# Designing a nanobody against HypA

The target is the hydrogenase maturation factor HypA from Phycisphaerae.

Target sequence: MHELAIAQQLVELAGEHARRAGARRVTRLNCRIGALRRLESDLMSSAFEIARAGTACEEAELVVECVPIRARCPICAQVFAVADWNWRCPDCAVEGEPLPGGDELELISIDADNELTPGAAEHES

Starting nanobody, numbered sequentially along the chain: DVQLVESGGGLVQPGGSLRLSCAASGDDFTFDSMGWYRQAPGKQRELVATISYEGSTKYADSVKGRFTISRDNAKNTVYLQMNSLRPEDTAVYYCNAIRLGYGGVLVHYWGQGTLVTVSS

Computed backbone of the complex, before any changes:
């Protein structure tokens, strides 16, 4: 899944929510994206700037919460986050068993308003 | 279109009181939550108080016992009664209203802010 396709989906969804809520401009998107999607943050930022152009999100900030992969140790039953694809239990050094989750792609909230952009009249000369 | 209009800010001496109001226009909207946030110079915006449509309230620890949030659902208006004001309450106070959209997406509306200055 390309970062651009995800950015386009988020922008479209945010715009639809703003429109239904009587708002003309989105200023922030807050998303949860699972680590299993392997999105590159630099590419995601670039994709979002492309996707937001000409939309209600044109001036919006994208805020991404990365949701970690979780595993359970079969020895001590500890639940731990899988960092840098290291599946080993921090205490037992055995491979953990995967828990559900880590594939999230969720729009959690938007910030929206109806601020009128000053037209060319304010800076005619 | 939904707009939040704040009023009631100003300059007040320590120990004084102010009442902030925030009216939401855009006649057919009901908000699941309304509230107040504040931002002092050099600090992050922080929650002050919220009130649900049903009247359930939550307060920051720093204002408990001094501030009272209320709302008038018929007027789409939220109020913040601020008593026993302290210099550390000096901030821009922002009205916030939240509507639950389809699929569980929260839509946050923000006011432009009203300045409260507590100074001798």
């Amino acid at each position: 899944m390309h970062e651009l396709a995800i950015a386009q989906q988020l922008v479209e969804l945010a715009g639809e929510h703003a429109r239904r809520a009587g708002a003309r401009r989105v200023t922030r998107l807050n998303c949860r994206i699972g680590a299993l999607r392997r999105l590159e943050s630099d590419l995601m930022s670039s994709a979002f700037e492309i996707a937001r152009a000409g939309t209600a999100c044109e001036e919006a900030e994208l805020v991404v919460e990365c949701v970690p992969i979780r595993a359970r140790c079969p020895i001590c039953a500890q639940v731990f986050a899988v960092a840098d694809w290291n599946w080993r239990c921090p205490d037992c050094a055995v491979e953990g068993e995967p828990l559900p989750g880590g594939d999230e792609l969720e729009l959690i909230s938007i910030d929206a308003d109806n601020e009128l952009t000053p037209g060319a009249a304010e800076h005619e000369s | 279109d939904v707009q939040l209009v704040e009023s009631g800010g100003g300059l007040v001496q320590p120990g004084g009181s102010l009442r902030l109001s925030c009216a939401a226009s855009g006649d057919d909207f009901t908000f699941d939550s309304m509230g107040w946030y504040r931002q002092a110079p050099g600090k992050q915006r922080e929650l002050v108080a919220t009130i649900s449509y049903e009247g359930s309230t939550k307060y920051a620890d720093s204002v408990k016992g001094r501030f009272t949030i209320s709302r008038d659902n018929a007027k789409n208006t939220v109020y913040l009664q601020m008593n026993s004001l302290r210099p550390e309450d000096t901030a821009v106070y922002y009205c916030n209203a939240i509507r639950l959209g389809y699929g569980g997406v929260l839509v946050h509306y923000w006011g432009q802010g009203t300045l409260v200055t507590v100074s001798s």

All structures and binding outcomes here are computed, and none has been checked by experiment.

## The CDR loops against the target's helix and strand

Problem: Are F29V, Y102R and L106A bad news for the nanobody's binding?

Solution: Yes, predicted binding weakens, so the starting design remains the incumbent. Its F29, in CDR1, rests on target A21 and G22. In CDR3, Y102 lies against target R20, and L106 makes backbone hydrogen bonds with target I108 and I110. The variant cannot be placed reliably, leaving its contacts unknown.

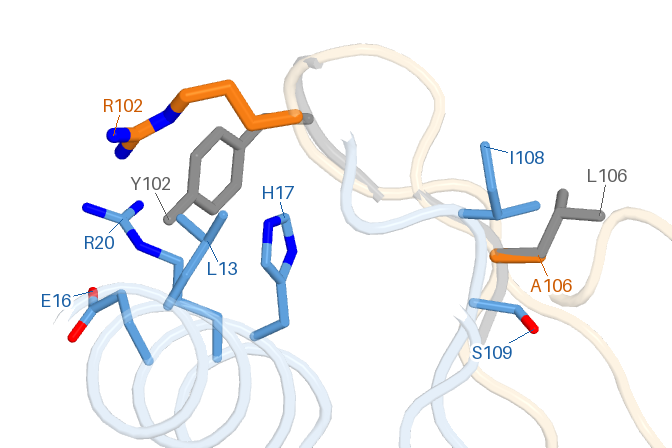
L106A and Y102R near target R20, I108 and S109, with old side chains gray, new ones orange and target residues blue. Only one of the repeated predictions is pictured each time, with dashes for its possible hydrogen bonds; the text goes by what most predictions agree on, which may be fewer bonds.

Problem: How does a design with Y102P, V107Y and H108Y fare against the incumbent?

Solution: It is predicted to fare far worse, with no dependable pose. Binder V107 normally sits against target A21 and I110, while binder H108 pairs with the target strand. Tyrosine may be too large at 107, or proline may distort the loop.

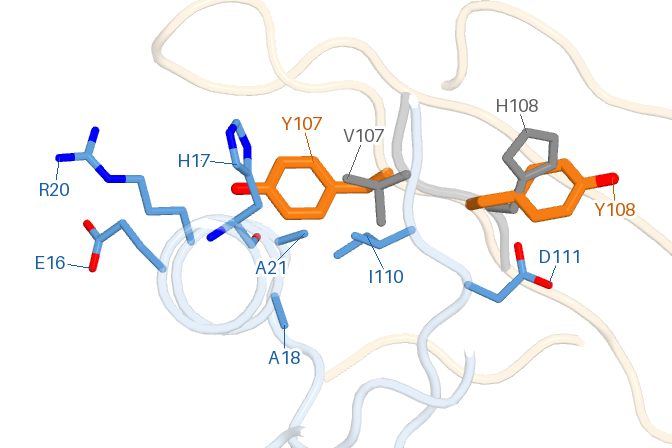
H108Y and V107Y, overlaid on the incumbent's pose, near target A21, I110 and D111.

Problem: Is a design with F29R, G101A and V105M predicted to bind more strongly?

Solution: No, it appears to bind much more weakly, and its placement is uncertain. The binder's original V105 fits against target H17, L107 and S109, while G101 only grazes target H17. Larger residues could crowd this region or restrict the loop.

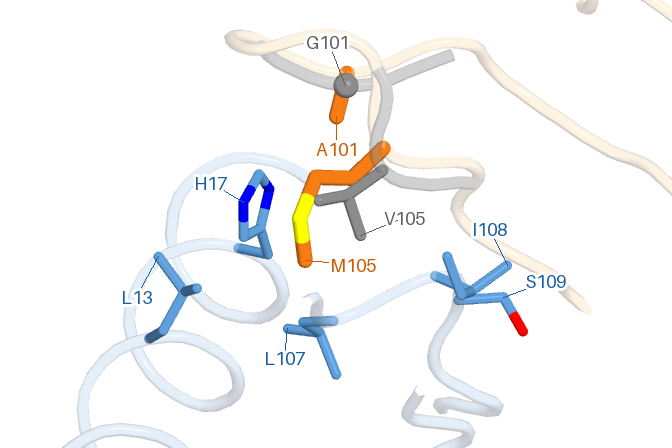
V105M and G101A, overlaid on the incumbent's pose, near target H17, L107 and S109.

Problem: Would dropping the design with Y102R and V107A mean missing a better binder?

Solution: No, predicted binding declines sharply, and no clear pose emerges. Alanine probably leaves a gap where binder V107 meets target A21 and I110, and the new arginine may repel target R20.

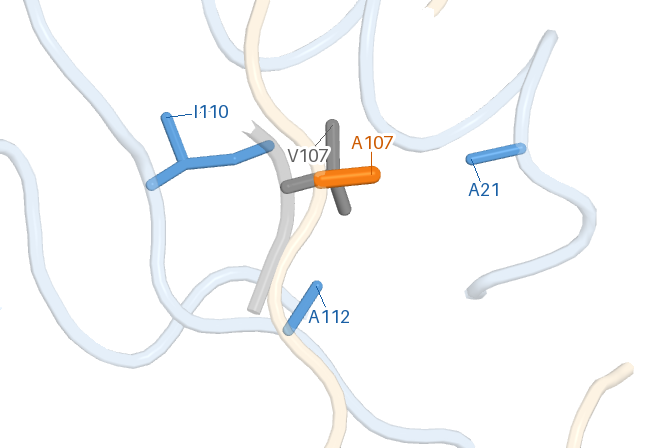
V107A, overlaid on the incumbent's pose, near target A21, I110 and A112.

Problem: Which is expected to bind more tightly, the incumbent or a design with V105T and Y109A?

Solution: The incumbent, by a wide margin. Binder Y109 leans on target A21 and hydrogen-bonds to its backbone, which alanine's side chain cannot reproduce. Without a trustworthy pose, that explanation remains tentative.

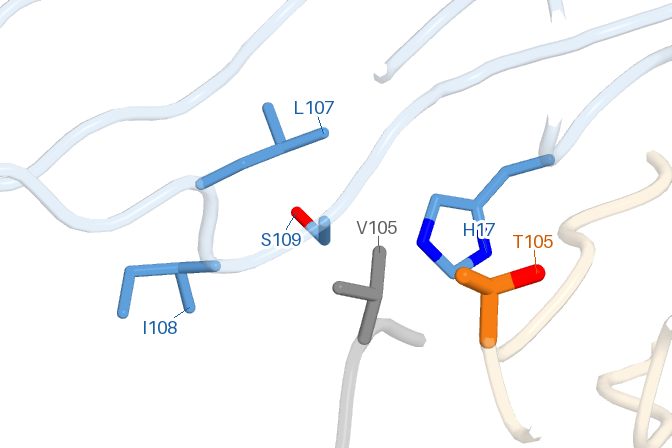
V105T, overlaid on the incumbent's pose, near target H17, L107 and S109.

## The end of the helix and the neighbouring strand

Problem: Is complex formation favoured or disfavoured by R99Y with Y109M?

Solution: It is strongly favoured in the prediction, and this design becomes the incumbent. Binder Y99 settles on target A21, which arginine only brushed. Binder M109 gives up tyrosine's hydrogen bond and lies against target A23 and A112, plausibly because a flexible, nonpolar chain suits these alanines.

New backbone hydrogen bonds join framework V2 to target A21 and framework W110 to target A112, although binder D1 loses its salt bridge with target R24. Neither mutation can be credited alone.

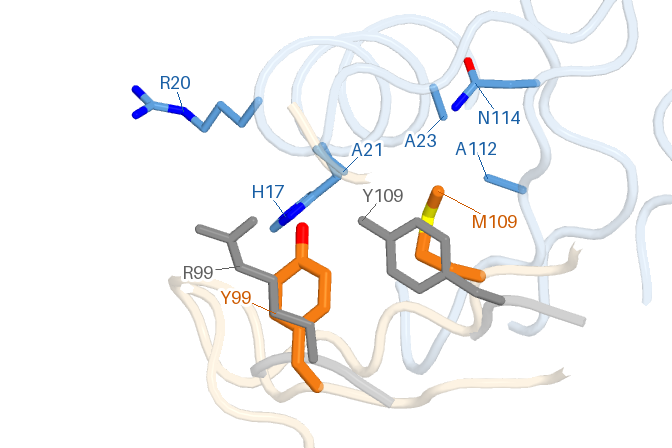
Y109M and R99Y near target A21, A23 and A112.

Problem: Are V105M and L106H bad news for binding?

Solution: Yes, predicted binding is weaker. Binder M105 keeps valine's partners and also reaches target I108 and I110, so touching more residues is no guarantee of improvement. Binder H106 retains the backbone pairing but loses leucine's contact with target S109.

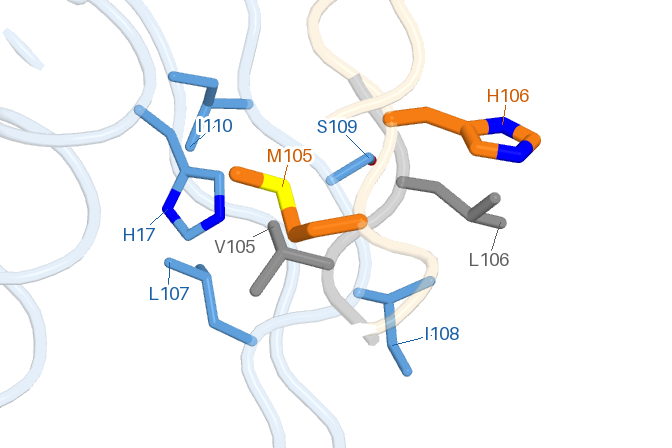
V105M and L106H near target H17 and L107 through I110.

Problem: How does a design with Y99R, L106H and M109F fare against the incumbent?

Solution: It fares worse in the model. Binder R99 hydrogen-bonds to the backbone of target A21, binder F109 adds contact with that alanine, and binder H106 keeps leucine's contacts. However, framework W110 loses its backbone bond to target A112, perhaps because the rigid ring next door shifts the strand.

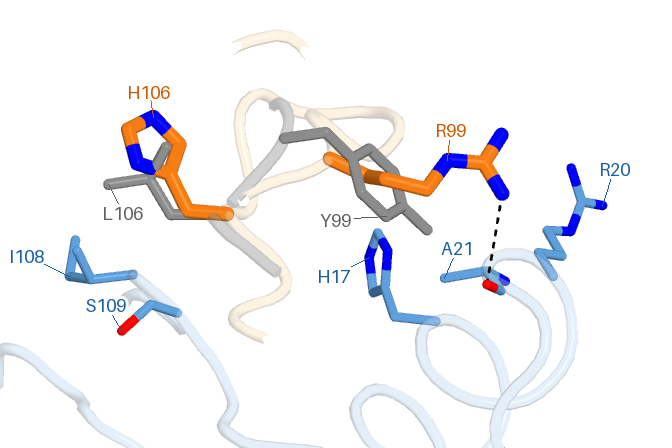
L106H and Y99R near target A21, I108 and S109.

## The CDR3 tip and the paired strands

Problem: Is a design with Y99L and Y102H predicted to bind more strongly?

Solution: No, it appears comparable, and the incumbent stays. Binder L99 still covers target A21, suggesting that nonpolar bulk suffices there. The incumbent's Y102 hydrogen-bonds to target E16 and lies along target E16, H17 and R20. Histidine trades these contacts for a backbone hydrogen bond to target H17.

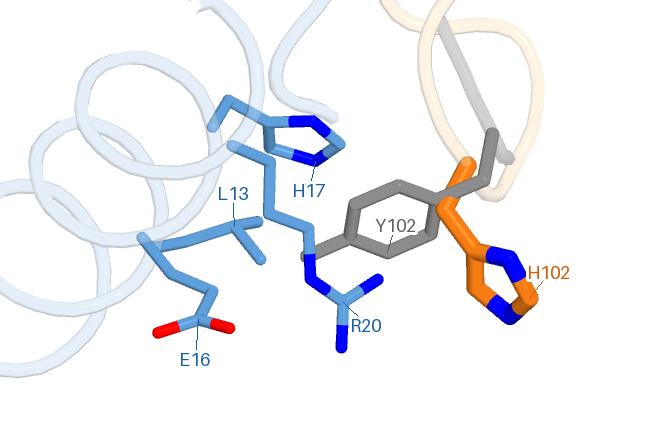
Y102H near target L13, E16, H17 and R20.

Problem: Would passing over G101V, Y102F and H108Y mean missing a better binder?

Solution: No, computed binding falls steeply. Binder V101 now presses on target H17 and R20, while F102 scarcely reaches them and lacks the bond to target E16. Valine may be displacing the ring. Binder Y108 keeps the strand pairing and adds contact with target S109 and I110, without rescuing the design.

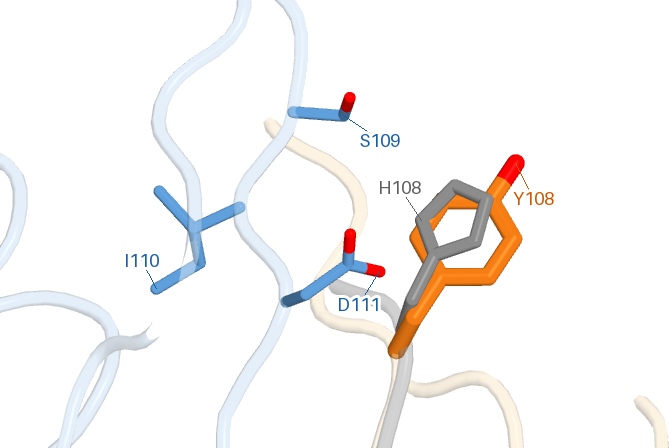
H108Y near target S109, I110 and D111.

Problem: Which is expected to bind more tightly, the incumbent or a design with V105T and L106I?

Solution: Neither; they look equivalent, so the incumbent holds. Binder T105 preserves valine's packing and adds hydrogen bonds to target H17 and the backbone of target L107. These may merely repay the cost of taking a hydroxyl out of water. Binder I106 keeps the backbone pairing but loses touch with target S109.

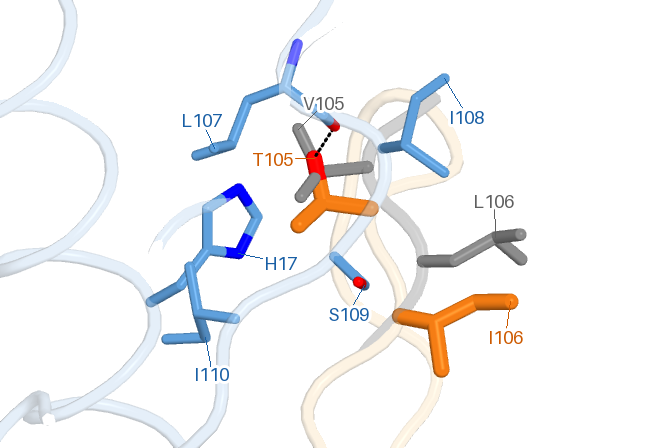
V105T and L106I near target H17 and L107 through I110.

Problem: Do Y102H and G104P favour or disfavour complex formation?

Solution: They are predicted to disfavour it. Binder H102 has no lasting contact where tyrosine lay along the helix, and P104, like glycine, only skims the target. Since histidine is tolerated alongside Y99L, proline's constraint on the loop is a reasonable suspect.

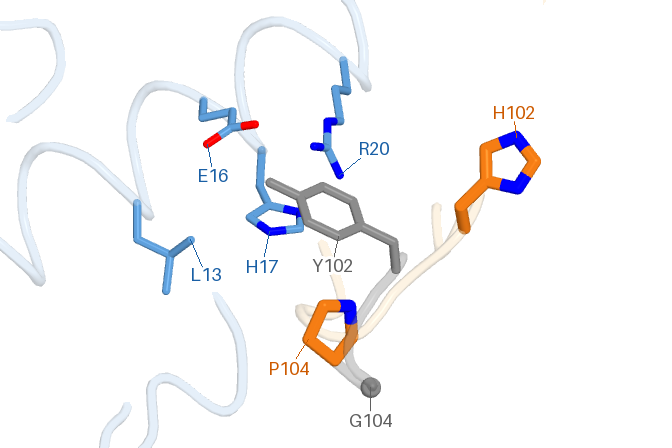
Y102H and G104P near target L13, E16, H17 and R20.

## CDR1 and CDR3 along the helix

Problem: Are F29I, Y102F and L106I bad news for binding?

Solution: No, they are good news: predicted binding improves, and this design becomes the incumbent. Binder I29 rests on target A21, which the outgoing F29 hardly reaches. Binder F102 loses the hydrogen bond to target E16 but keeps the helix packing and extends it to target L13, a natural partner for a nonpolar ring. Binder I106 retains leucine's contacts, and binder D1 regains its salt bridge with target R24. Better nonpolar fit may explain the gain, which belongs to the mutations jointly.

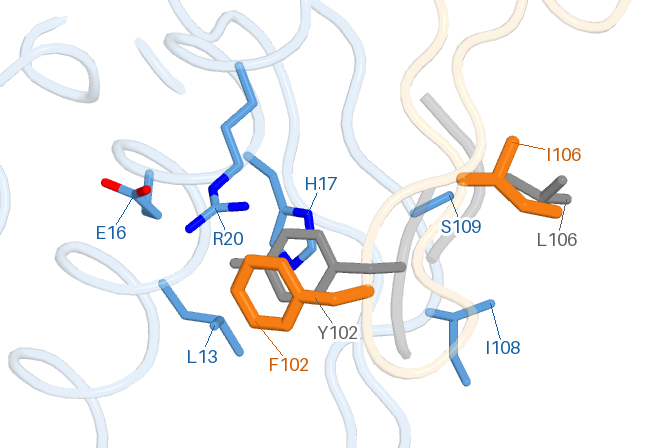
Y102F and L106I near target L13, E16, H17, R20 and S109.

Problem: How does a design with Y99A and M109Y fare against the incumbent?

Solution: It fares far worse in the prediction. Binder A99 loses tyrosine's hold on target R20 and A21. Binder Y109 hydrogen-bonds to the backbone of target A21 and G22 but gives up methionine's contact with target A112, while binder V107 parts from target H17 and A21. The new bonds apparently cannot replace the lost packing.

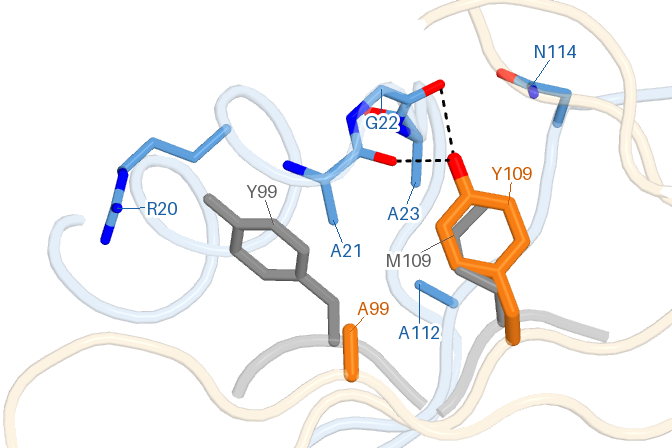
M109Y and Y99A near target R20, A21, G22 and A112.

Problem: Is a design with I29R, G101F and G104Y predicted to bind more strongly?

Solution: No, it appears to bind far more weakly. Binder R29 adds hydrogen bonds to the backbone of target R20 and A21, and binder F101 meets target R20, but Y104 makes little contact. Meanwhile, binder F102 loses target L13, E16 and H17, suggesting that replacing the glycines pulls the tip away from the helix.

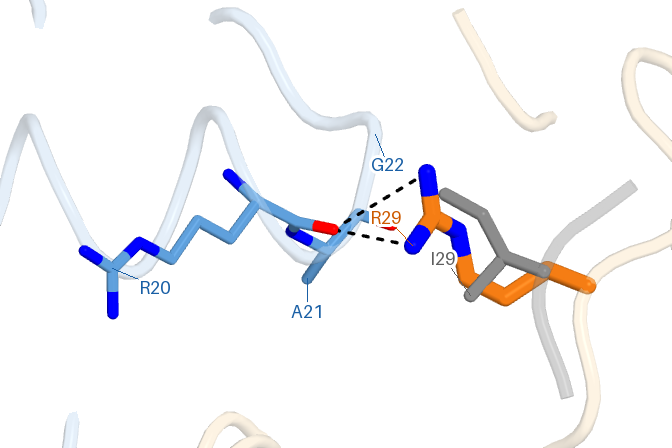
I29R near target R20, A21 and G22.

## The whole interface

The best design overall carries F29I, R99Y, Y102F, L106I and Y109M. Its interface is confidently modelled, and it is predicted to bind far better than the start.

Final sequence: DVQLVESGGGLVQPGGSLRLSCAASGDDITFDSMGWYRQAPGKQRELVATISYEGSTKYADSVKGRFTISRDNAKNTVYLQMNSLRPEDTAVYYCNAIYLGFGGVIVHMWGQGTLVTVSS

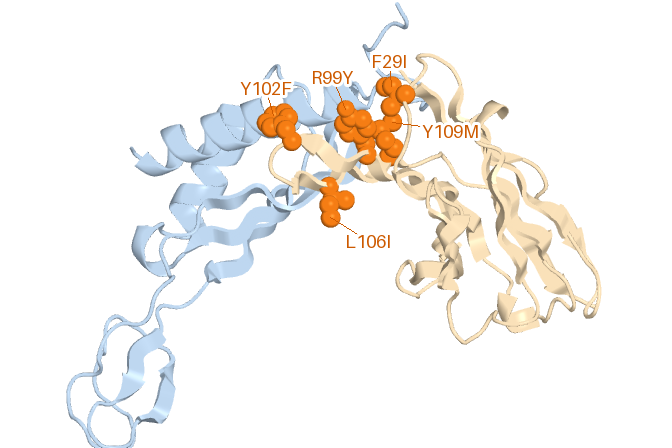
The final complex, with the target pale blue, the binder pale orange and side chains that differ from the start as orange spheres.

The predictions favour a binder whose backbone at 106, 108 and 110 pairs with target I108, I110 and A112, with leucine or isoleucine at 106. Around target A21, they favour nonpolar packing from the binder: isoleucine at 29, tyrosine or leucine at 99, valine at 107 and methionine at 109. Along the helix, they favour an aromatic ring at binder position 102 and a compact valine or threonine at 105.

Every design combines mutations, so the warnings about single positions are inferences. The predictions argue against replacing binder G101 or G104, shrinking 99, 107 or 109 to alanine, placing methionine at 105 or histidine at 106, and trading nonpolar packing for extra side-chain hydrogen bonds.